A nanobody against a fungal acyl-CoA N-acyltransferase

Target sequence: MTFSLSLATEANIPGLIAVWNSAFWQPAVQAVFPDTPTGREWRRKSFERSMKTPSQHCTHMIVTEDSAEGKEKIVAFGRWFRYGEGEFEMDWSTRWEPELPEDMKVEIVGDVFFDPMARQRSAVMGQRPHYFLEVLATDTEYQKKGLGSRLLAWICEKADSEGLELYLDAGKGAQSLYEKFGFMEQADKKDPKAVAPMLRLAKKKEE

Starting nanobody: QVQLQESGGGLVQAGGSLRLSCAASGNKSSLYKLGWYRQAPGKEREFVAAISRGGFTKYADSVKGRFTISRDNAKNTVYLQMNSLKPEDTAVYYCASARGRYWGQGTQVTVSS

This is the structural model for those sequences.
């Protein structure tokens, strides 16, 4: 069983949606991001826009499973953004399509899900340069094979080569994985309605 | 499906103030982010300010510090407080959705010297 890392292309978007639907199956997540034709189209437009908008500095990294027949299945992906000093904006619709379909409630998507996480990221990061690790998803049939760790190792090495901090909002049950990569919970900055804000400090280079 | 109606335009002397309103009706899911644009005679329409439902704002450099955008989500209304007005601010001001799918009819703002 061989897994390869590569940058996603627009042709990979159906695979990103499939991994998303597998990884984020929980009813509470489905209430925010429904697995409906219009909900999937909203995500497709959002992924496509980020890929077509170089100024967002968005990366989608995929993990594919190779087979003896040479066919590749997308089994995990990461989505992250690079922010320079002063570039952070709390408005989540800079990363996601601002026009929601009718089956996505703006109160739930904005007020309940995204806005609390934006507030805590603002409290933690201010305007400091950082990578923002927005999505880390692994197909449920491929979990516990170290694929999330491979994606994390990649972005951590990238951030270290650039001297940048990494920030993420850790879902329930994921904190121990992130702690292995040097992320520390920022509990004093946590929004009461959000999941755990976690920060990985930049590595210092000696002169 | 979404209707946007501006009000509050008029004639004002340089240095004065005006407050524009944009009342929105229809499908609220399309109203996450609303903004103000303006078009002076013979010029292209330009961005002025935008505000998200969460209260996150963005301004064109030319209006920062003089204009303040706000919104009342219960009333589905967005406001533009324009202070220290200059003749260069003379334009038709439009309220619009983030992707430009919905536009108001516009309201004239004229700043005399």
């Amino acid at each position: 069983m061989t897994f390869s890392l590569s940058l996603a292309t627009e042709a990979n978007i159906p695979g990103l949606i499939a991994v998303w639907n597998s990884a984020f199956w929980q009813p509470a997540v489905q209430a925010v991001f429904p697995d409906t034709p219009t909900g999937r189209e909203w995500r497709r437009k959002s992924f496509e826009r980020s890929m077509k908008t170089p100024s967002q500095h968005c990366t989608h990294m995929i993990v594919t499973e190779d087979s003896a027949e040479g066919k590749e299945k997308i089994v995990a992906f990461g989505r992250w953004f690079r922010y320079g000093e002063g570039e952070f904006e709390m408005d989540w619709s800079t990363r996601w399509e601002p026009e929601l379909p009718e089956d996505m409630k703006v109160e739930i998507v904005g007020d309940v899900f995204f806005d609390p996480m934006a507030r805590q990221r603002s409290a933690v990061m201010g305007q400091r340069p950082h990578y923002f690790l927005e999505v880390l998803a692994t197909d449920t049939e491929y979990q516990k094979k170290g694929l999330g760790s491979r994606l994390l190792a990649w972005i951590c090495e990238k951030a270290d080569s650039e001297g940048l901090e990494l920030y993420l909002d850790a879902g329930k049950g994921a904190q121990s994985l992130y702690e292995k990569f040097g992320f520390m919970e920022q509990a004093d900055k946590k929004d009461p309605k959000a999941v755990a804000p976690m920060l990985r400090l930049a590595k210092k280079k000696e002169e | 499906q979404v209707q946007l109606q501006e009000s509050g335009g008029g004639l004002v002397q340089a240095g004065g103030s005006l407050r524009l309103s944009c009342a929105a009706s229809g499908n609220k899911s399309s109203l996450y982010k609303l903004g103000w644009y303006r078009q002076a005679p013979g010029k292209e329409r330009e961005f002025v300010a935008a505000i998200s439902r969460g209260g996150f704002t963005k301004y064109a450099d030319s209006v920062k510090g003089r204009f303040t955008i706000s919104r009342d989500n219960a009333k589905n209304t967005v406001y533009l407080q324009m202070n220290s007005l200059k003749p260069e601010d003379t334009a038709v001001y439009y309220c619009a959705s983030a992707r430009g799918r919905y536009w108001g009819q516009g309201t004239q703002v004229t700043v005399s010297s």

The target, from the Hyaloscypha hepaticicola/Rhizoscyphus ericae species complex, offers a site of helices and loops. It is rich in acidic residues (E89, D91, E99, E107, D111, D115), with nonpolar side chains such as M90, W92, L100 and V106 among them. All three of the nanobody's CDR loops touch it.

Every structure and binding effect here is a prediction, and nothing has been measured. Numbering is sequential along each chain. Mutations are always in the nanobody, and each mutant is built on and compared with the best design so far.

1. Q: What do S29N in CDR1 and R53Y in CDR2 do together? A: The mutant ranks higher, and both are carried forward. S29 hydrogen-bonds to the target's M104 backbone, while N29 reaches the backbone of L100, P101, M104 and V106, as suits an amide that both donates and accepts hydrogen bonds. Y53 trades a salt bridge with target D111 for a hydrogen bond to E107. Neither mutation can take sole credit.

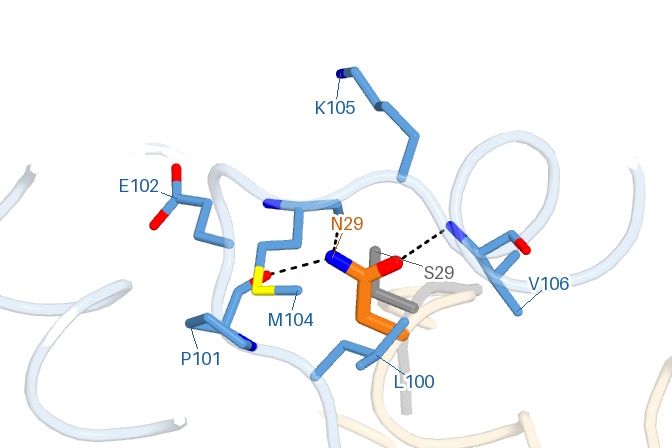
S29N beside the target's L100 to V106, with the old side chain gray, the new one orange and target residues blue. Dashes in these pictures mark polar contacts in a single prediction; the text goes by what most predictions agree on, which may be fewer bonds.

2. Q: What about R101H in CDR3? A: The rank is about the same, so R101 stays. Histidine still lies against target E99, and its hydrogen bond seems an adequate substitute for the salt bridge.

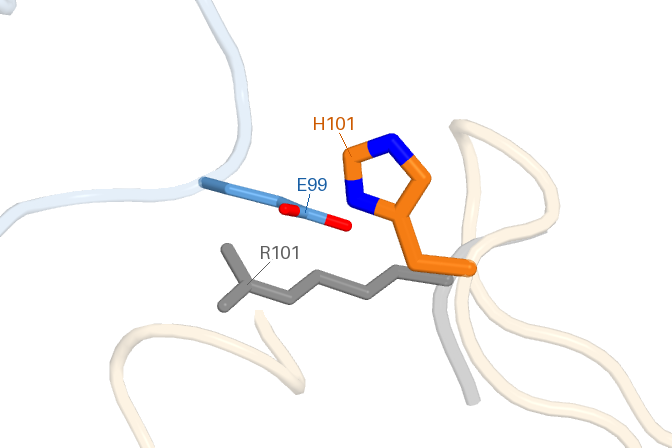
R101H with target E99.

3. Q: How does F56K in CDR2 fare with R99Q in CDR3? A: This mutant is far less likely to bind, by the model, and has no reliable pose. It gives up F56's packing on target M90, D91 and D115 along with R99's salt bridge to target E97. Either loss could matter.

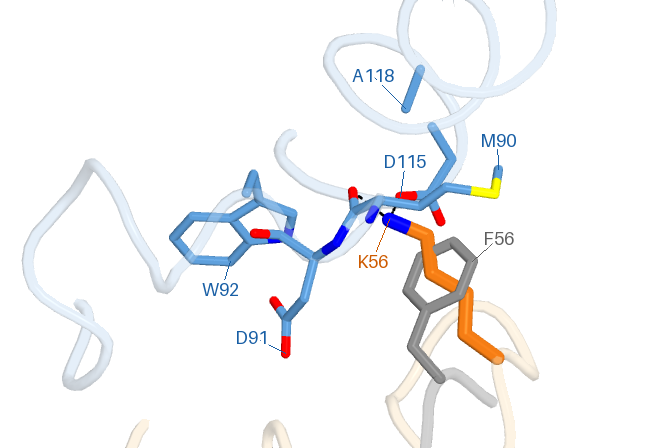
F56K with target M90, D91, W92, D115 and A118.

4. Q: And F56D alone? A: It is predicted to destabilize the complex severely. No dependable pose emerges, but aspartate would remove a broad nonpolar surface and bring negative charge toward target D91 and D115.

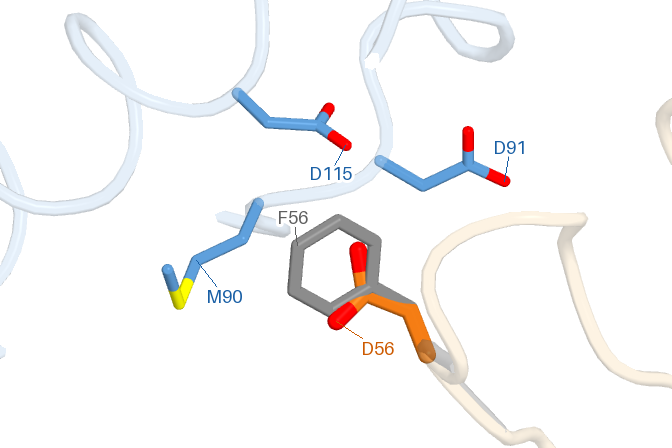
F56D laid onto the earlier pose, near target M90, D91 and D115.

5. Q: What does Y53L do? A: The mutant ranks lower. Leucine keeps the contact with target V106 but loses tyrosine's packing and hydrogen bond with E107. This position seems to favor a longer side chain with a polar tip.

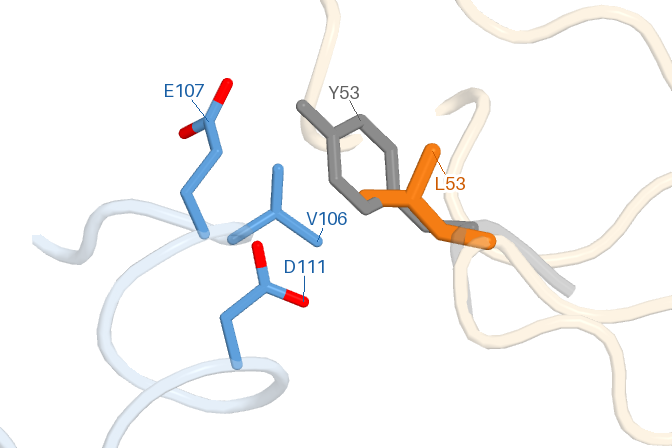
Y53L with target V106, E107 and D111.

6. Q: What happens with S30P, S52R and Y53E? A: Predicted binding is much weaker, and the pose is uncertain. Proline cannot make S30's side-chain hydrogen bond to target E99, arginine adds bulk where S52 grazes target D91, and E53 would face the acidic E107. Their effects cannot be separated.

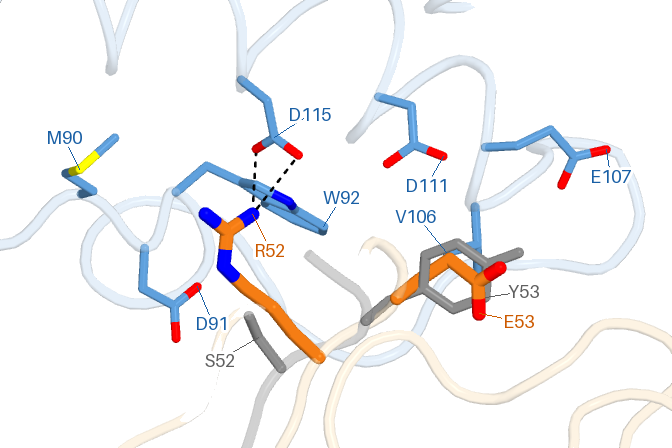
Y53E and S52R with target residues including D91, V106, E107 and D111.

7. Q: What comes of pairing N29Y with R99N? A: The pair ranks far lower, with no trustworthy pose. Tyrosine may be too large for the target loop that N29 hydrogen-bonds to, though the loss of R99's contacts could also contribute.

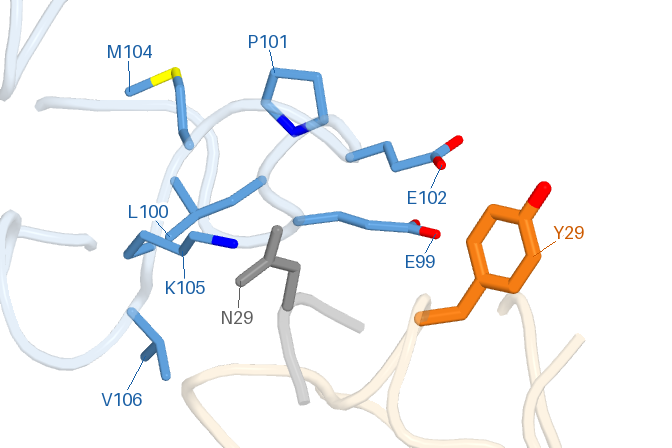
N29Y laid onto the earlier pose, beside the target's E99 to V106.

8. Q: How do Y53R and K58Y in CDR2 fare? A: The mutant is less likely to bind, by the model. R53 swaps target E107 for a salt bridge with D111. Where K58 only brushed target E89, Y58 rests on E89 and D91 and hydrogen-bonds to D91. The nanobody's K28 loses touch with target V106, but the contacts do not clearly explain the drop.

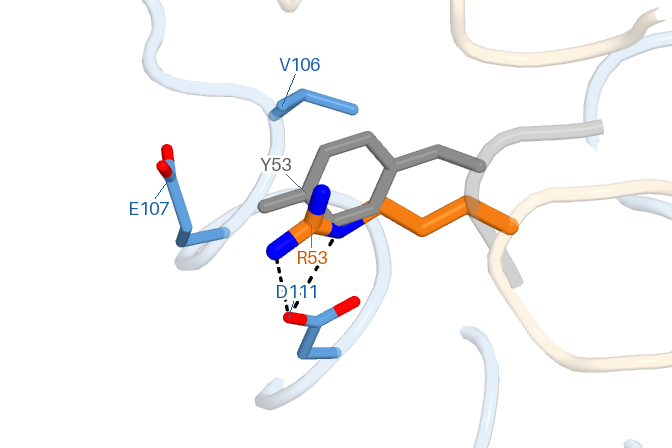
Y53R with target V106, E107 and D111.

9. Q: What if K28R in CDR1 accompanies Y53L? A: This ranks lower. R28 preserves the salt bridge with target E107 but leaves V106, and L53 again loses E107. Y53L was unfavorable alone, so K28R need not be the cause.

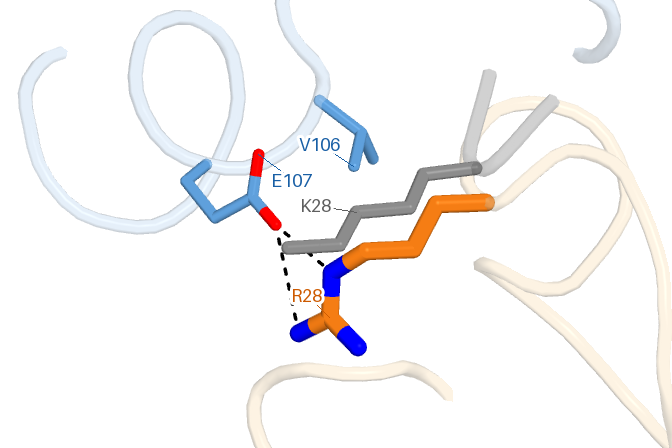
K28R with target V106 and E107.

10. Q: What is the effect of R99D? A: It is predicted to destabilize the complex strongly. Arginine lay against target R49 and P98 and paired with E97. Aspartate loses these contacts and sits near target E99, where like charges probably repel. The nanobody's R101 also stops packing on E99.

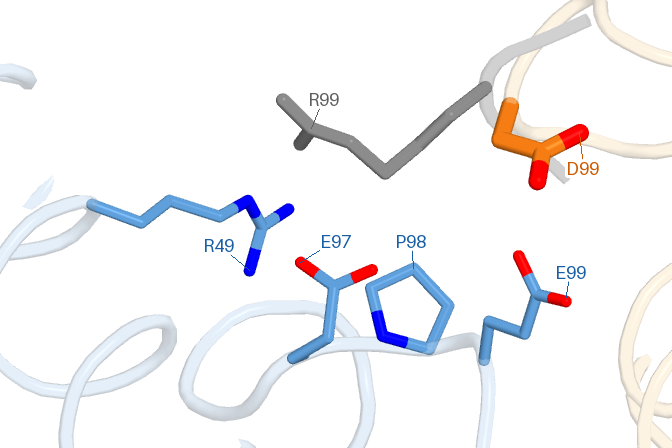
R99D with target R49, E97, P98 and E99.

11. Q: What does K33S in CDR1 do? A: It is predicted to stabilize the complex greatly, and is carried forward. A salt bridge with target D91 becomes a hydrogen bond, and the neighbors adjust. The nanobody's Y32 shifts its hydrogen bond from D91 to D115, and both Y32 and S52 now pack on D91, while F56 leaves it. The smaller serine may let the loops settle more closely.

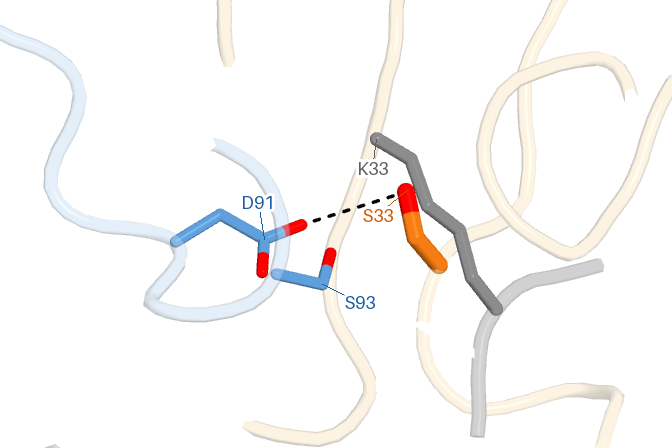
K33S with target D91 and S93.

12. Q: How about Y53R and G54A in CDR2 with A98I in CDR3? A: The mutant ranks higher, and all three are kept. Y53 had been touching only target V106, and arginine adds a salt bridge with D111. A54 rests on target D115, which glycine hardly reached, while I98 makes less contact with target P98 than alanine did. The nanobody's K58 also pairs with target E89. No single mutation is isolated as the cause.

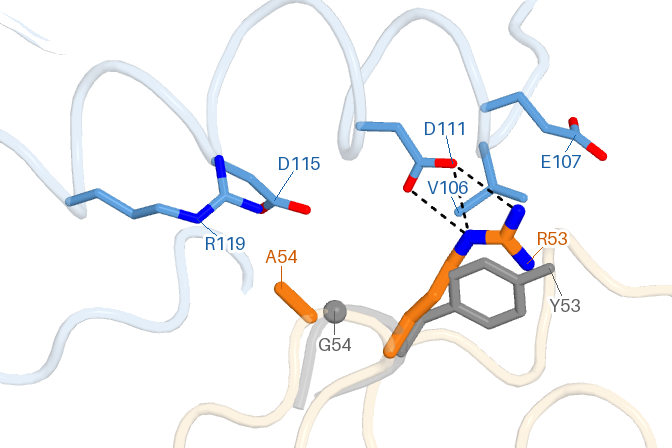
Y53R and G54A with target V106, E107, D111, D115 and R119.

13. Q: What follows from N29S, L34M and I98A? A: Predicted binding is essentially unchanged, and none is kept. S29 holds on to target L100 but loses the other backbone hydrogen bonds. A98 regains packing on target P98, and position 34 makes no lasting contact either way. Asparagine at 29 thus seems dispensable in this combination.

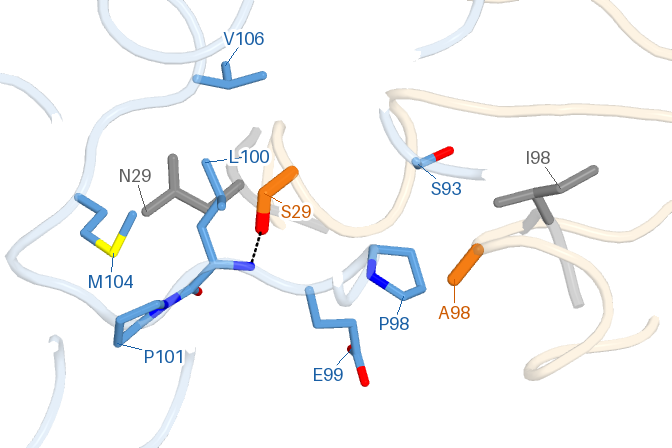
N29S and I98A with target residues including P98, L100, M104 and V106.

14. Q: What do Y32R, K58E and R99H do together? A: The model finds binding far less likely and settles on no clear pose. The mutant removes Y32's ring from target D91, W92, V106 and D115, reverses the charge facing target E89, and replaces an arginine now hydrogen-bonded to target S93. Any of these could contribute.

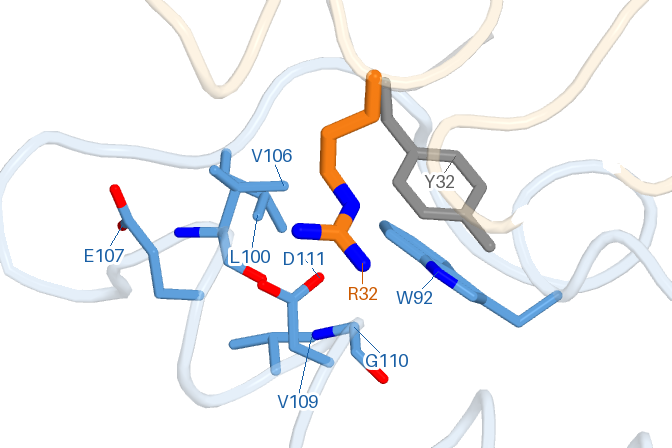
Y32R laid onto the earlier pose, near target W92, L100, V106 and D111.

15. Q: What about N29R with S52R? A: The rank falls sharply, and no pose is reliable. Positive charge might seem to suit an acidic site, but both arginines replace small residues, one against the target's L100 loop and one beside its D91. Crowding is a plausible explanation.

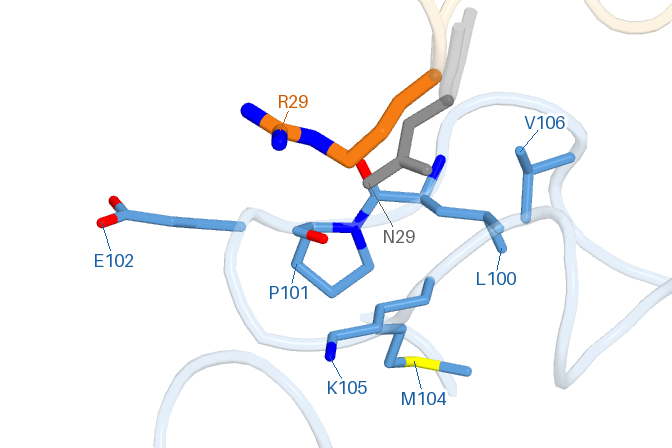
N29R beside the target's L100 to V106.

16. Q: How does K28P fare with N29S? A: The mutant ranks far lower. P28 loses the salt bridge with target E107, S29 only skims target V106, and the nanobody's Y32, A54 and F56 all stop packing on target D115. N29S was tolerated in mutant 13, so proline reshaping CDR1 is the likelier cause, though it was not tested alone.

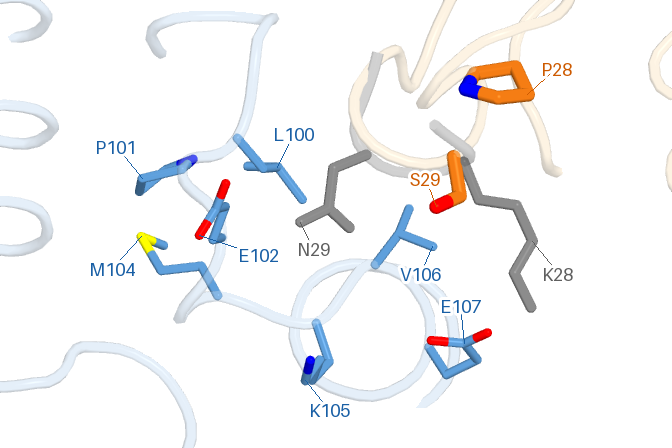
N29S and K28P with target residues including L100, M104, V106 and E107.

17. Q: What does A54E do? A: It is predicted to destabilize the complex by a wide margin. Glutamate still touches target D115 and gains a salt bridge with R119, but its charge sits close to both D111 and D115. That repulsion probably outweighs the new pairing.

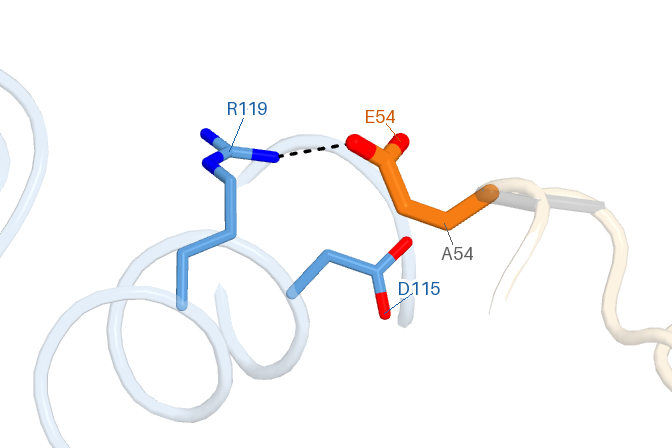
A54E with target D115 and R119.

18. Q: And R99L? A: It ranks about level, so R99 stays. Leucine exchanges contacts with target S93 and T94 for packing on target R49 and P98, and removes a positive charge near R49. The trade seems even, suggesting that this position does not require arginine.

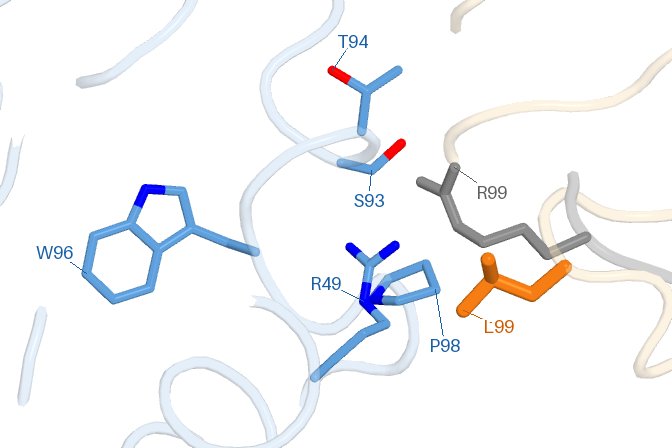
R99L with target R49, S93, T94, W96 and P98.

The best design overall is mutant 12, which ranks far higher than the start and has a confidently modelled interface. It carries S29N, K33S, G54A and A98I, with position 53 back at arginine.

Final nanobody: QVQLQESGGGLVQAGGSLRLSCAASGNKNSLYSLGWYRQAPGKEREFVAAISRAGFTKYADSVKGRFTISRDNAKNTVYLQMNSLKPEDTAVYYCASIRGRYWGQGTQVTVSS

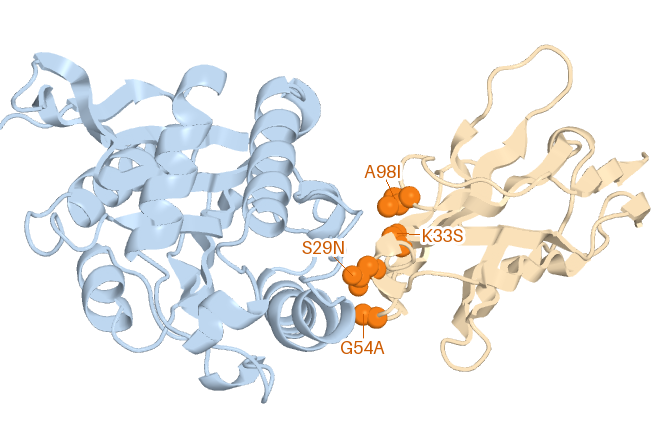
The final complex, with the target pale blue, the nanobody pale orange and side chains that differ from the start as orange spheres.

So what does this target want? In CDR1, the predictions favor a small polar residue at 29 against the target's L100 loop, and serine over lysine at 33 beside target D91, the clearest single gain. The best design also keeps two aromatic rings: Y32 against target W92, V106 and D115, and F56 against target M90, D115, A118 and R119.

Around these, the predictions favor a long, polar-tipped residue at 53, reaching past target V106 to E107 or D111, and a small neutral one at 54. The nanobody's K28 and K58 pair with target E107 and E89. CDR3 allows some latitude, accepting leucine at 99 and histidine at 101.

Above all, the predictions argue against acidic residues at 54, 56 and 99, each strongly unfavorable alone. Bulky residues at 29 or 52 and prolines at 28 or 30 also look risky, though they were tried only in combinations.